The target is a rhodanese domain-containing protein from Mucoromycotina.

Target sequence: MSSFTAPLVHDTEIIQLLKNKTKVPKKDYVIIDVRDHDFAGGNIPGAVNVPSRYFLEDVQKLIEDYKDVPQVYFHCALSQARGPKAARIYKESRHLQGIKSDQQVSVLQGGFEQWYLKHRNDPSLIENHDPDALKGLLFEHGIEE

Starting minibinder: MRPSESERRRRRRELERIKRKLLEILEAFEEMLRAMKEGGGSKRAIKMVSIIIHMIFRLLRFIDALLDD

Structures and outcomes here are all computed predictions, and none has been confirmed by experiment.

What happens when the binder takes E30D, I51H and D68N together? Predicted affinity decreases sharply, and the starting design remains the parent. Binder I51, on helix 2, lies against target F139, while binder E30 and D68 only graze target H37 and K85. The variant has no reliable placement. A polar histidine may suit the phenylalanine poorly, but the three edits cannot be judged separately.

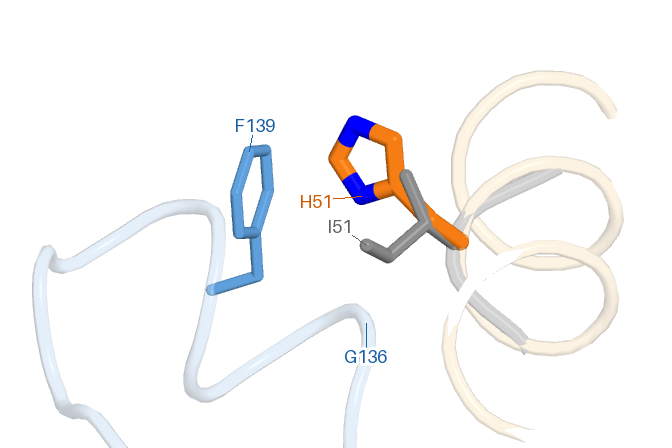
I51H on the parent's pose near target G136 and F139, with the old side chain gray, the new one orange and target residues blue. In every panel, a dashed line is a polar contact in that particular model; a bond that most other predictions lack is treated as absent in the text.

How does R58T, on helix 2, fare? It is inferior by the score and is dropped. The binder's arginine forms salt bridges with target E113 and E140, whereas threonine makes no lasting contact. Short and neutral, it probably can neither reach nor complement this acidic pair.

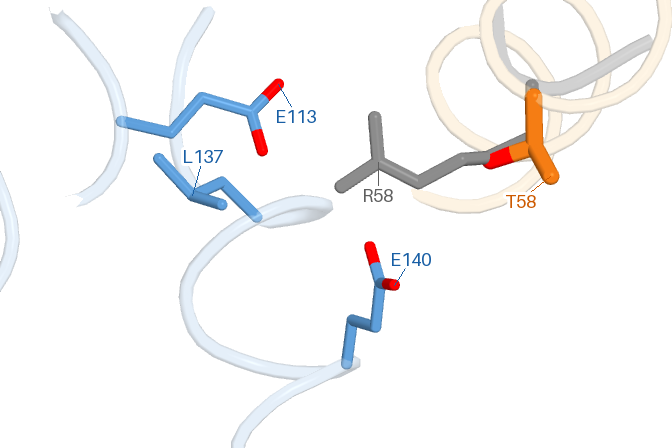
R58T beside target E113, L137 and E140.

What about H54S, one turn earlier on that helix? Predicted affinity decreases steeply, so the parent stays. Binder H54 rests on target G136, L137 and E140 and hydrogen-bonds to E140. With serine, no dependable pose emerges. Its hydroxyl can form hydrogen bonds, but it likely lacks the reach and surface of the ring.

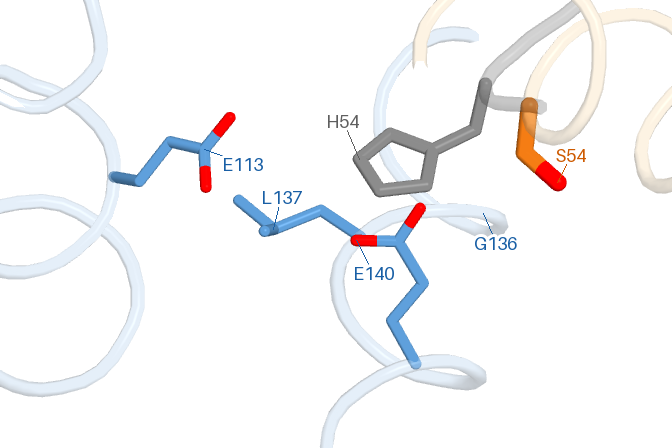
H54S with target E113, G136, L137 and E140.

And S50A, another turn back? Predicted affinity increases, and this variant becomes the parent. The binder's serine hydrogen-bonds to the backbone of target D132, while alanine just brushes D132, K135 and G136. Elsewhere, binder L26 gains contact with target H37. Alanine favors helices and may let the two surfaces settle together, evidently without needing that hydrogen bond.

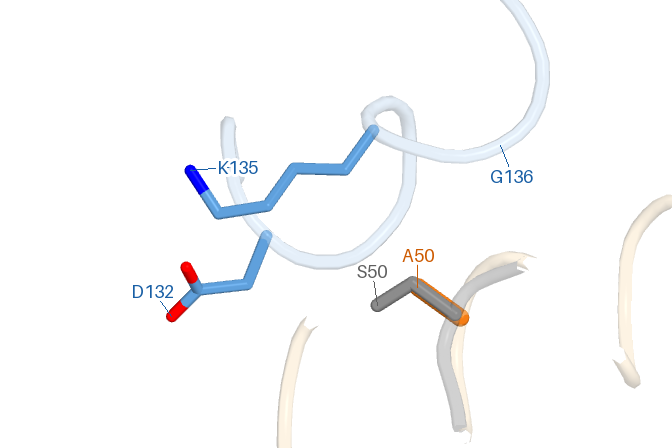
S50A next to target D132, K135 and G136.

Does D68E, near the binder's C-terminus, make a difference? Predicted affinity is essentially unchanged, and the edit is set aside. In the current parent, the aspartate forms a salt bridge with target K85, which the longer glutamate hardly reaches. That pairing seems to contribute little.

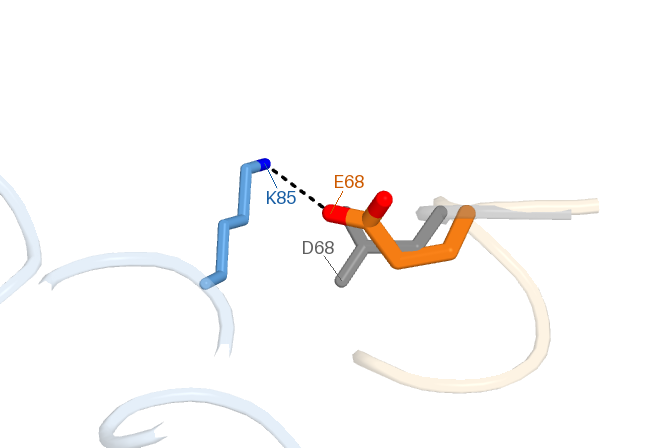
D68E and target K85.

What comes of combining K37R, A50N and F57Q? The variant is far inferior by the score and is discarded. In the parent, binder K37 on helix 1 pairs with target D130 and leans on D132, binder A50 sits near D132, and binder F57 covers target H37 and D38. No trustworthy pose remains. Crowding at position 50 or loss of the aromatic ring could be responsible, though neither is tested alone here.

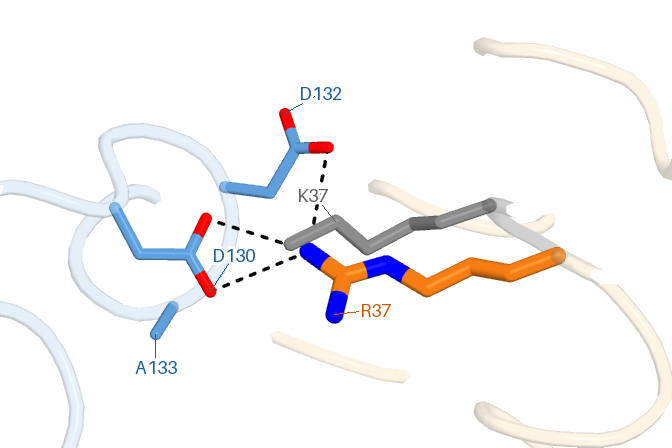
K37R with target D130, D132 and A133.

How does the design respond to L33F, on helix 1? Predicted affinity increases, and the edit joins S50A in the parent. The binder's leucine has no stable contact with the target, but phenylalanine settles against target D132 and A133. The larger, flat side chain appears to span a gap that leucine leaves open.

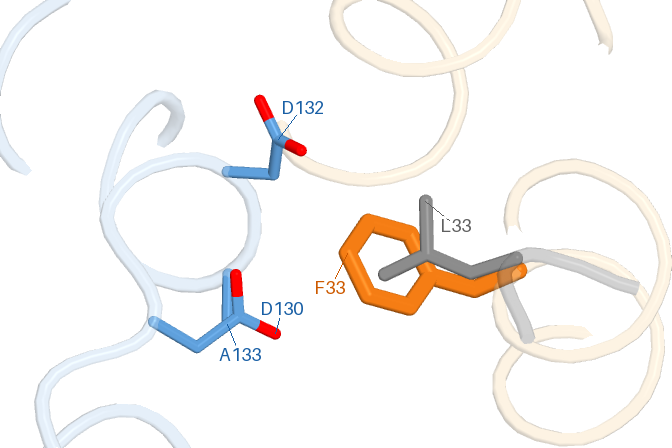
L33F beside target D130, D132 and A133.

What if I46L, A50L and I51T come together on helix 2? There is a large decrease in predicted affinity, and none is kept. In the parent, these positions line one stretch of the target, with I46 on target D132, A50 close to G136 and I51 on F139. The variant cannot be placed with confidence. Leucine may be too bulky at 50, or threonine too small and polar at 51, but the cause is unresolved.

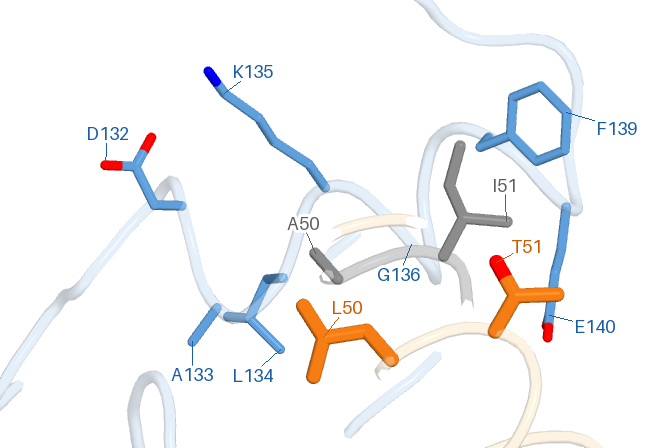
A50L and I51T along target residues D132 to G136, F139 and E140.

Where does L60A, further along helix 2, lead? It is much inferior by the score, leaving the parent as it is. Binder L60 presses against target H37, as do binder L23, L26 and F57. With alanine the pose becomes uncertain, plausibly because a methyl group leaves a hole in the nonpolar cluster around that histidine.

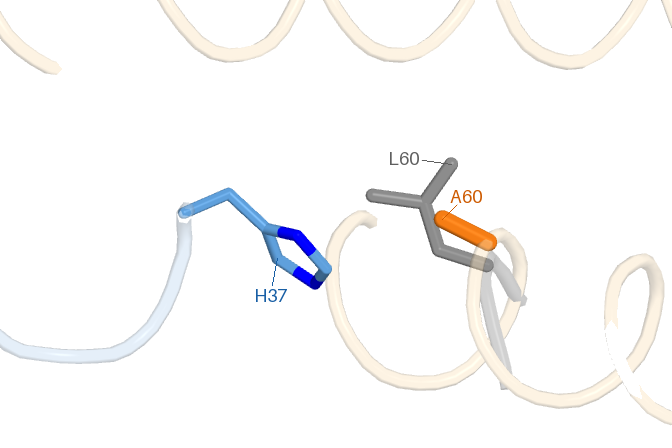
L60A on the parent's pose, with target H37.

What does I51M do on its own? Predicted affinity decreases, so isoleucine stays. The binder's methionine still meets target F139 and also reaches G136, but a hydrogen bond that the parent makes from binder R61 to target Q80 disappears. The flexible chain may fit less snugly than branched isoleucine, despite touching more residues.

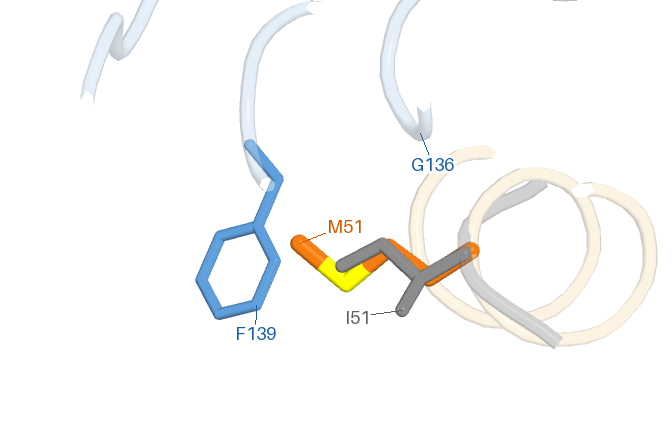
I51M near target G136 and F139.

How does E14V, on helix 1, compare? It is level with the parent by the score and is not adopted. Neither glutamate nor valine at this binder position holds a contact with the target, which probably explains why losing the charge matters so little.

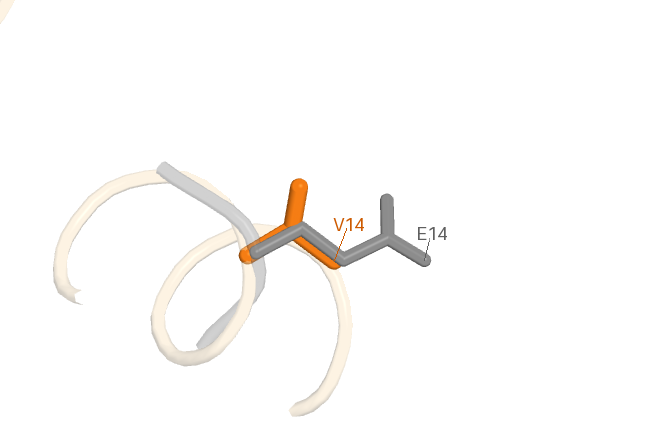
E14V, with no target residue near enough to draw.

And A65V, late in helix 2? Predicted affinity holds steady, and the parent is retained. Neither side chain engages the target consistently, so the added bulk apparently has nothing there to grip.

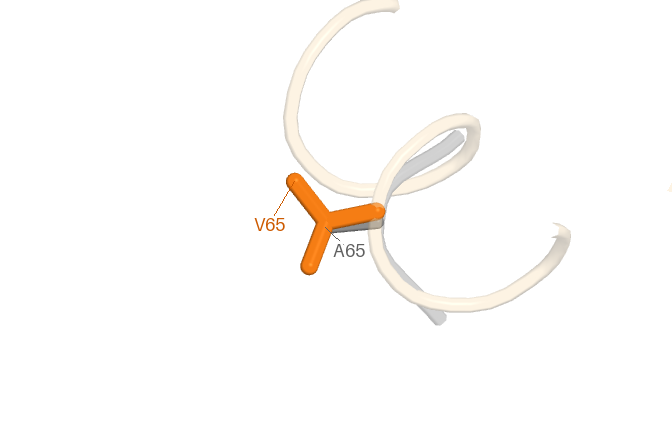
A65V, with no target residue in drawing range.

What is the effect of L59A, also on helix 2? Again the two designs are comparable by the score, and the edit is left out. Binder position 59 makes no persistent target contact with either residue. The same substitution next door at 60 is costly, which suggests that the direction a side chain faces decides its importance.

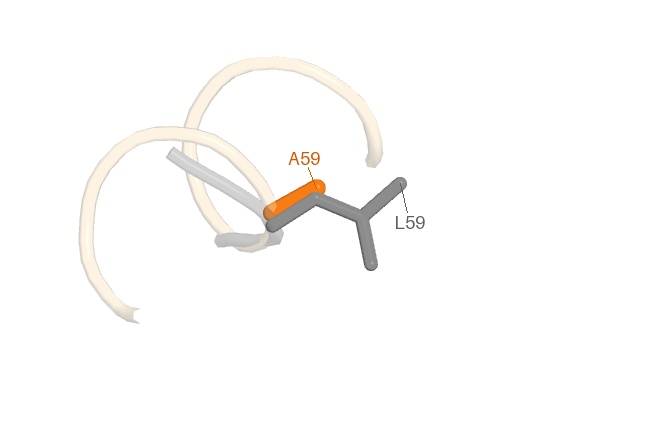
L59A, with no target residue close enough to show.

What follows from E30Q, R61Q and D68E together? The variant is superior by the score, and all three edits enter the parent. Binder E30 only skims target H37, whereas Q30 hydrogen-bonds to its backbone. Binder Q61 keeps the arginine's contact with target L78 but loses the hydrogen bond to Q80. Binder E68 lightly touches target K85, where D68 has no regular contact in this parent. Unlike a carboxylate, the amide at 30 can donate a hydrogen bond, which may help. D68E alone was neutral in an earlier parent, pointing toward the glutamines, but neither can be credited individually.

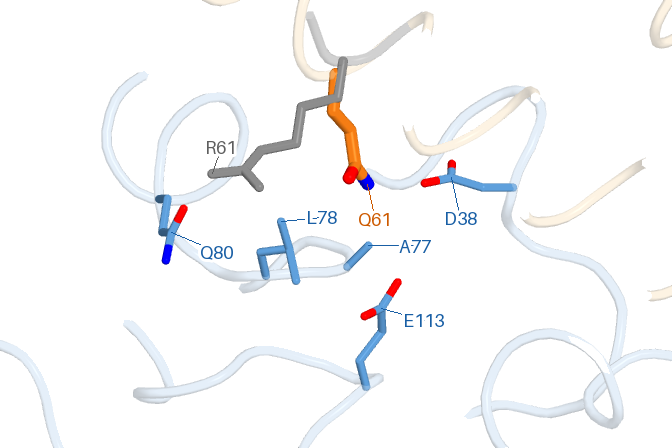
R61Q among target D38, A77, L78, Q80 and E113.

How does L60I perform? Predicted affinity stays about the same, and leucine is kept. Both binder side chains lie against target H37. Taken with the alanine result, this suggests that the position needs nonpolar bulk but tolerates different branching.

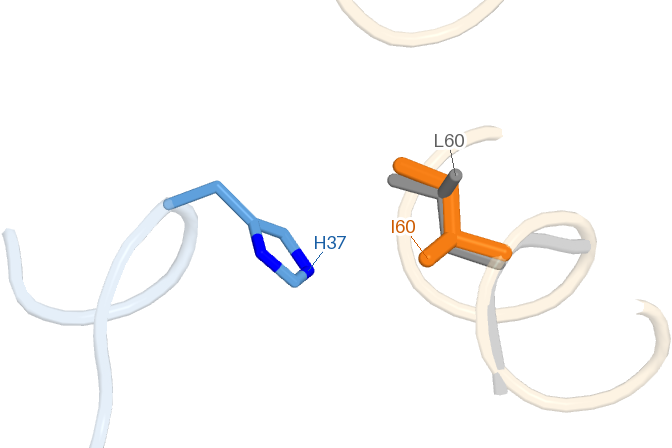
L60I with target H37.

What happens with R58I? Predicted affinity decreases greatly, and the edit is rejected. Isoleucine cannot form the salt bridges that binder R58 makes with target E113 and E140, and the variant has no convincing pose. As with threonine, a shorter, uncharged residue seems a poor partner for the two glutamates.

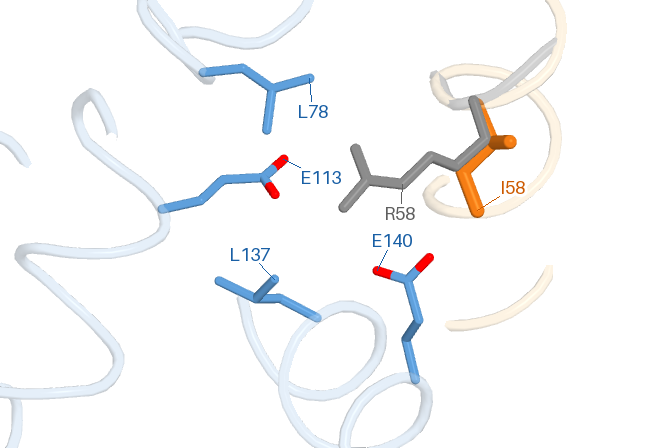
R58I on the parent's pose, near target L78, E113, L137 and E140.

What does A50F bring? It is far inferior by the score and is not carried forward. The binder's alanine sits lightly against target D132, K135 and G136. With phenylalanine, the binder adopts a different pose, with the ring on target L56, V59, S93 and Q97. The original site probably has no room for it, consistent with the poor showing of the combinations containing asparagine or leucine here.

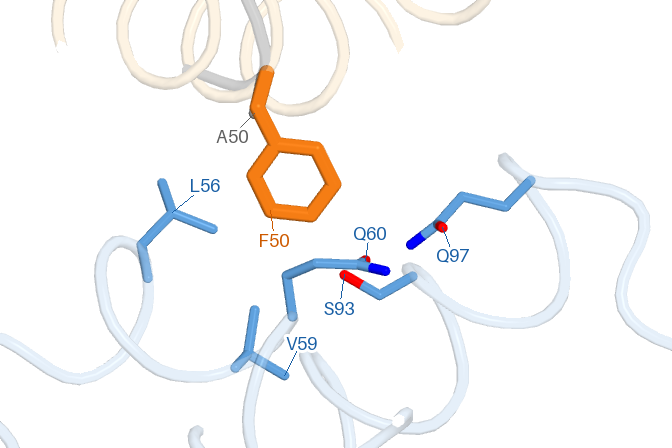
A50F, with the parent binder overlaid on the variant's pose, near target L56, V59, Q60, S93 and Q97.

The best design overall carries E30Q, L33F, S50A, R61Q and D68E. It is far superior to the start by the score, and its interface is predicted with confidence.

Final sequence: MRPSESERRRRRRELERIKRKLLEILEAFQEMFRAMKEGGGSKRAIKMVAIIIHMIFRLLQFIDALLED

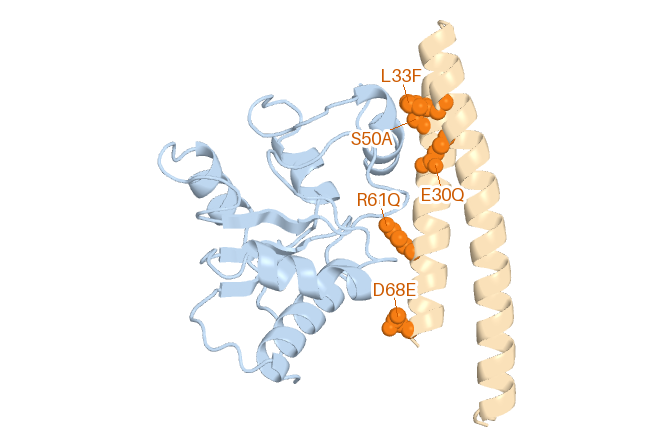
The final complex, with the target pale blue, the binder pale orange and side chains that differ from the start as orange spheres.

So what does this target want from a binder? Along the target's stretch from D132 to E140, the predictions favor a large aromatic ring at binder position 33, a small alanine at 50, isoleucine at 51 against target F139, and histidine at 54 to provide both packing and a hydrogen bond. They also favor a long, positive arginine at 58 for target E113 and E140. Binder K37 pairs with target D130 and D132 in the final model, though it is never changed alone.

Around target H37, the predictions favor a nonpolar cluster of binder L23, L26, F57 and either leucine or isoleucine at 60. Glutamines at binder 30 and 61, meeting the target's H37 backbone and L78, are favored as part of a combined change. Binder positions 14, 59, 65 and 68 are indifferent to the single edits tried. The changes to avoid, by these predictions, are bulk at 50, methionine at 51, much smaller side chains at 54 or 60, and short, neutral replacements at 58.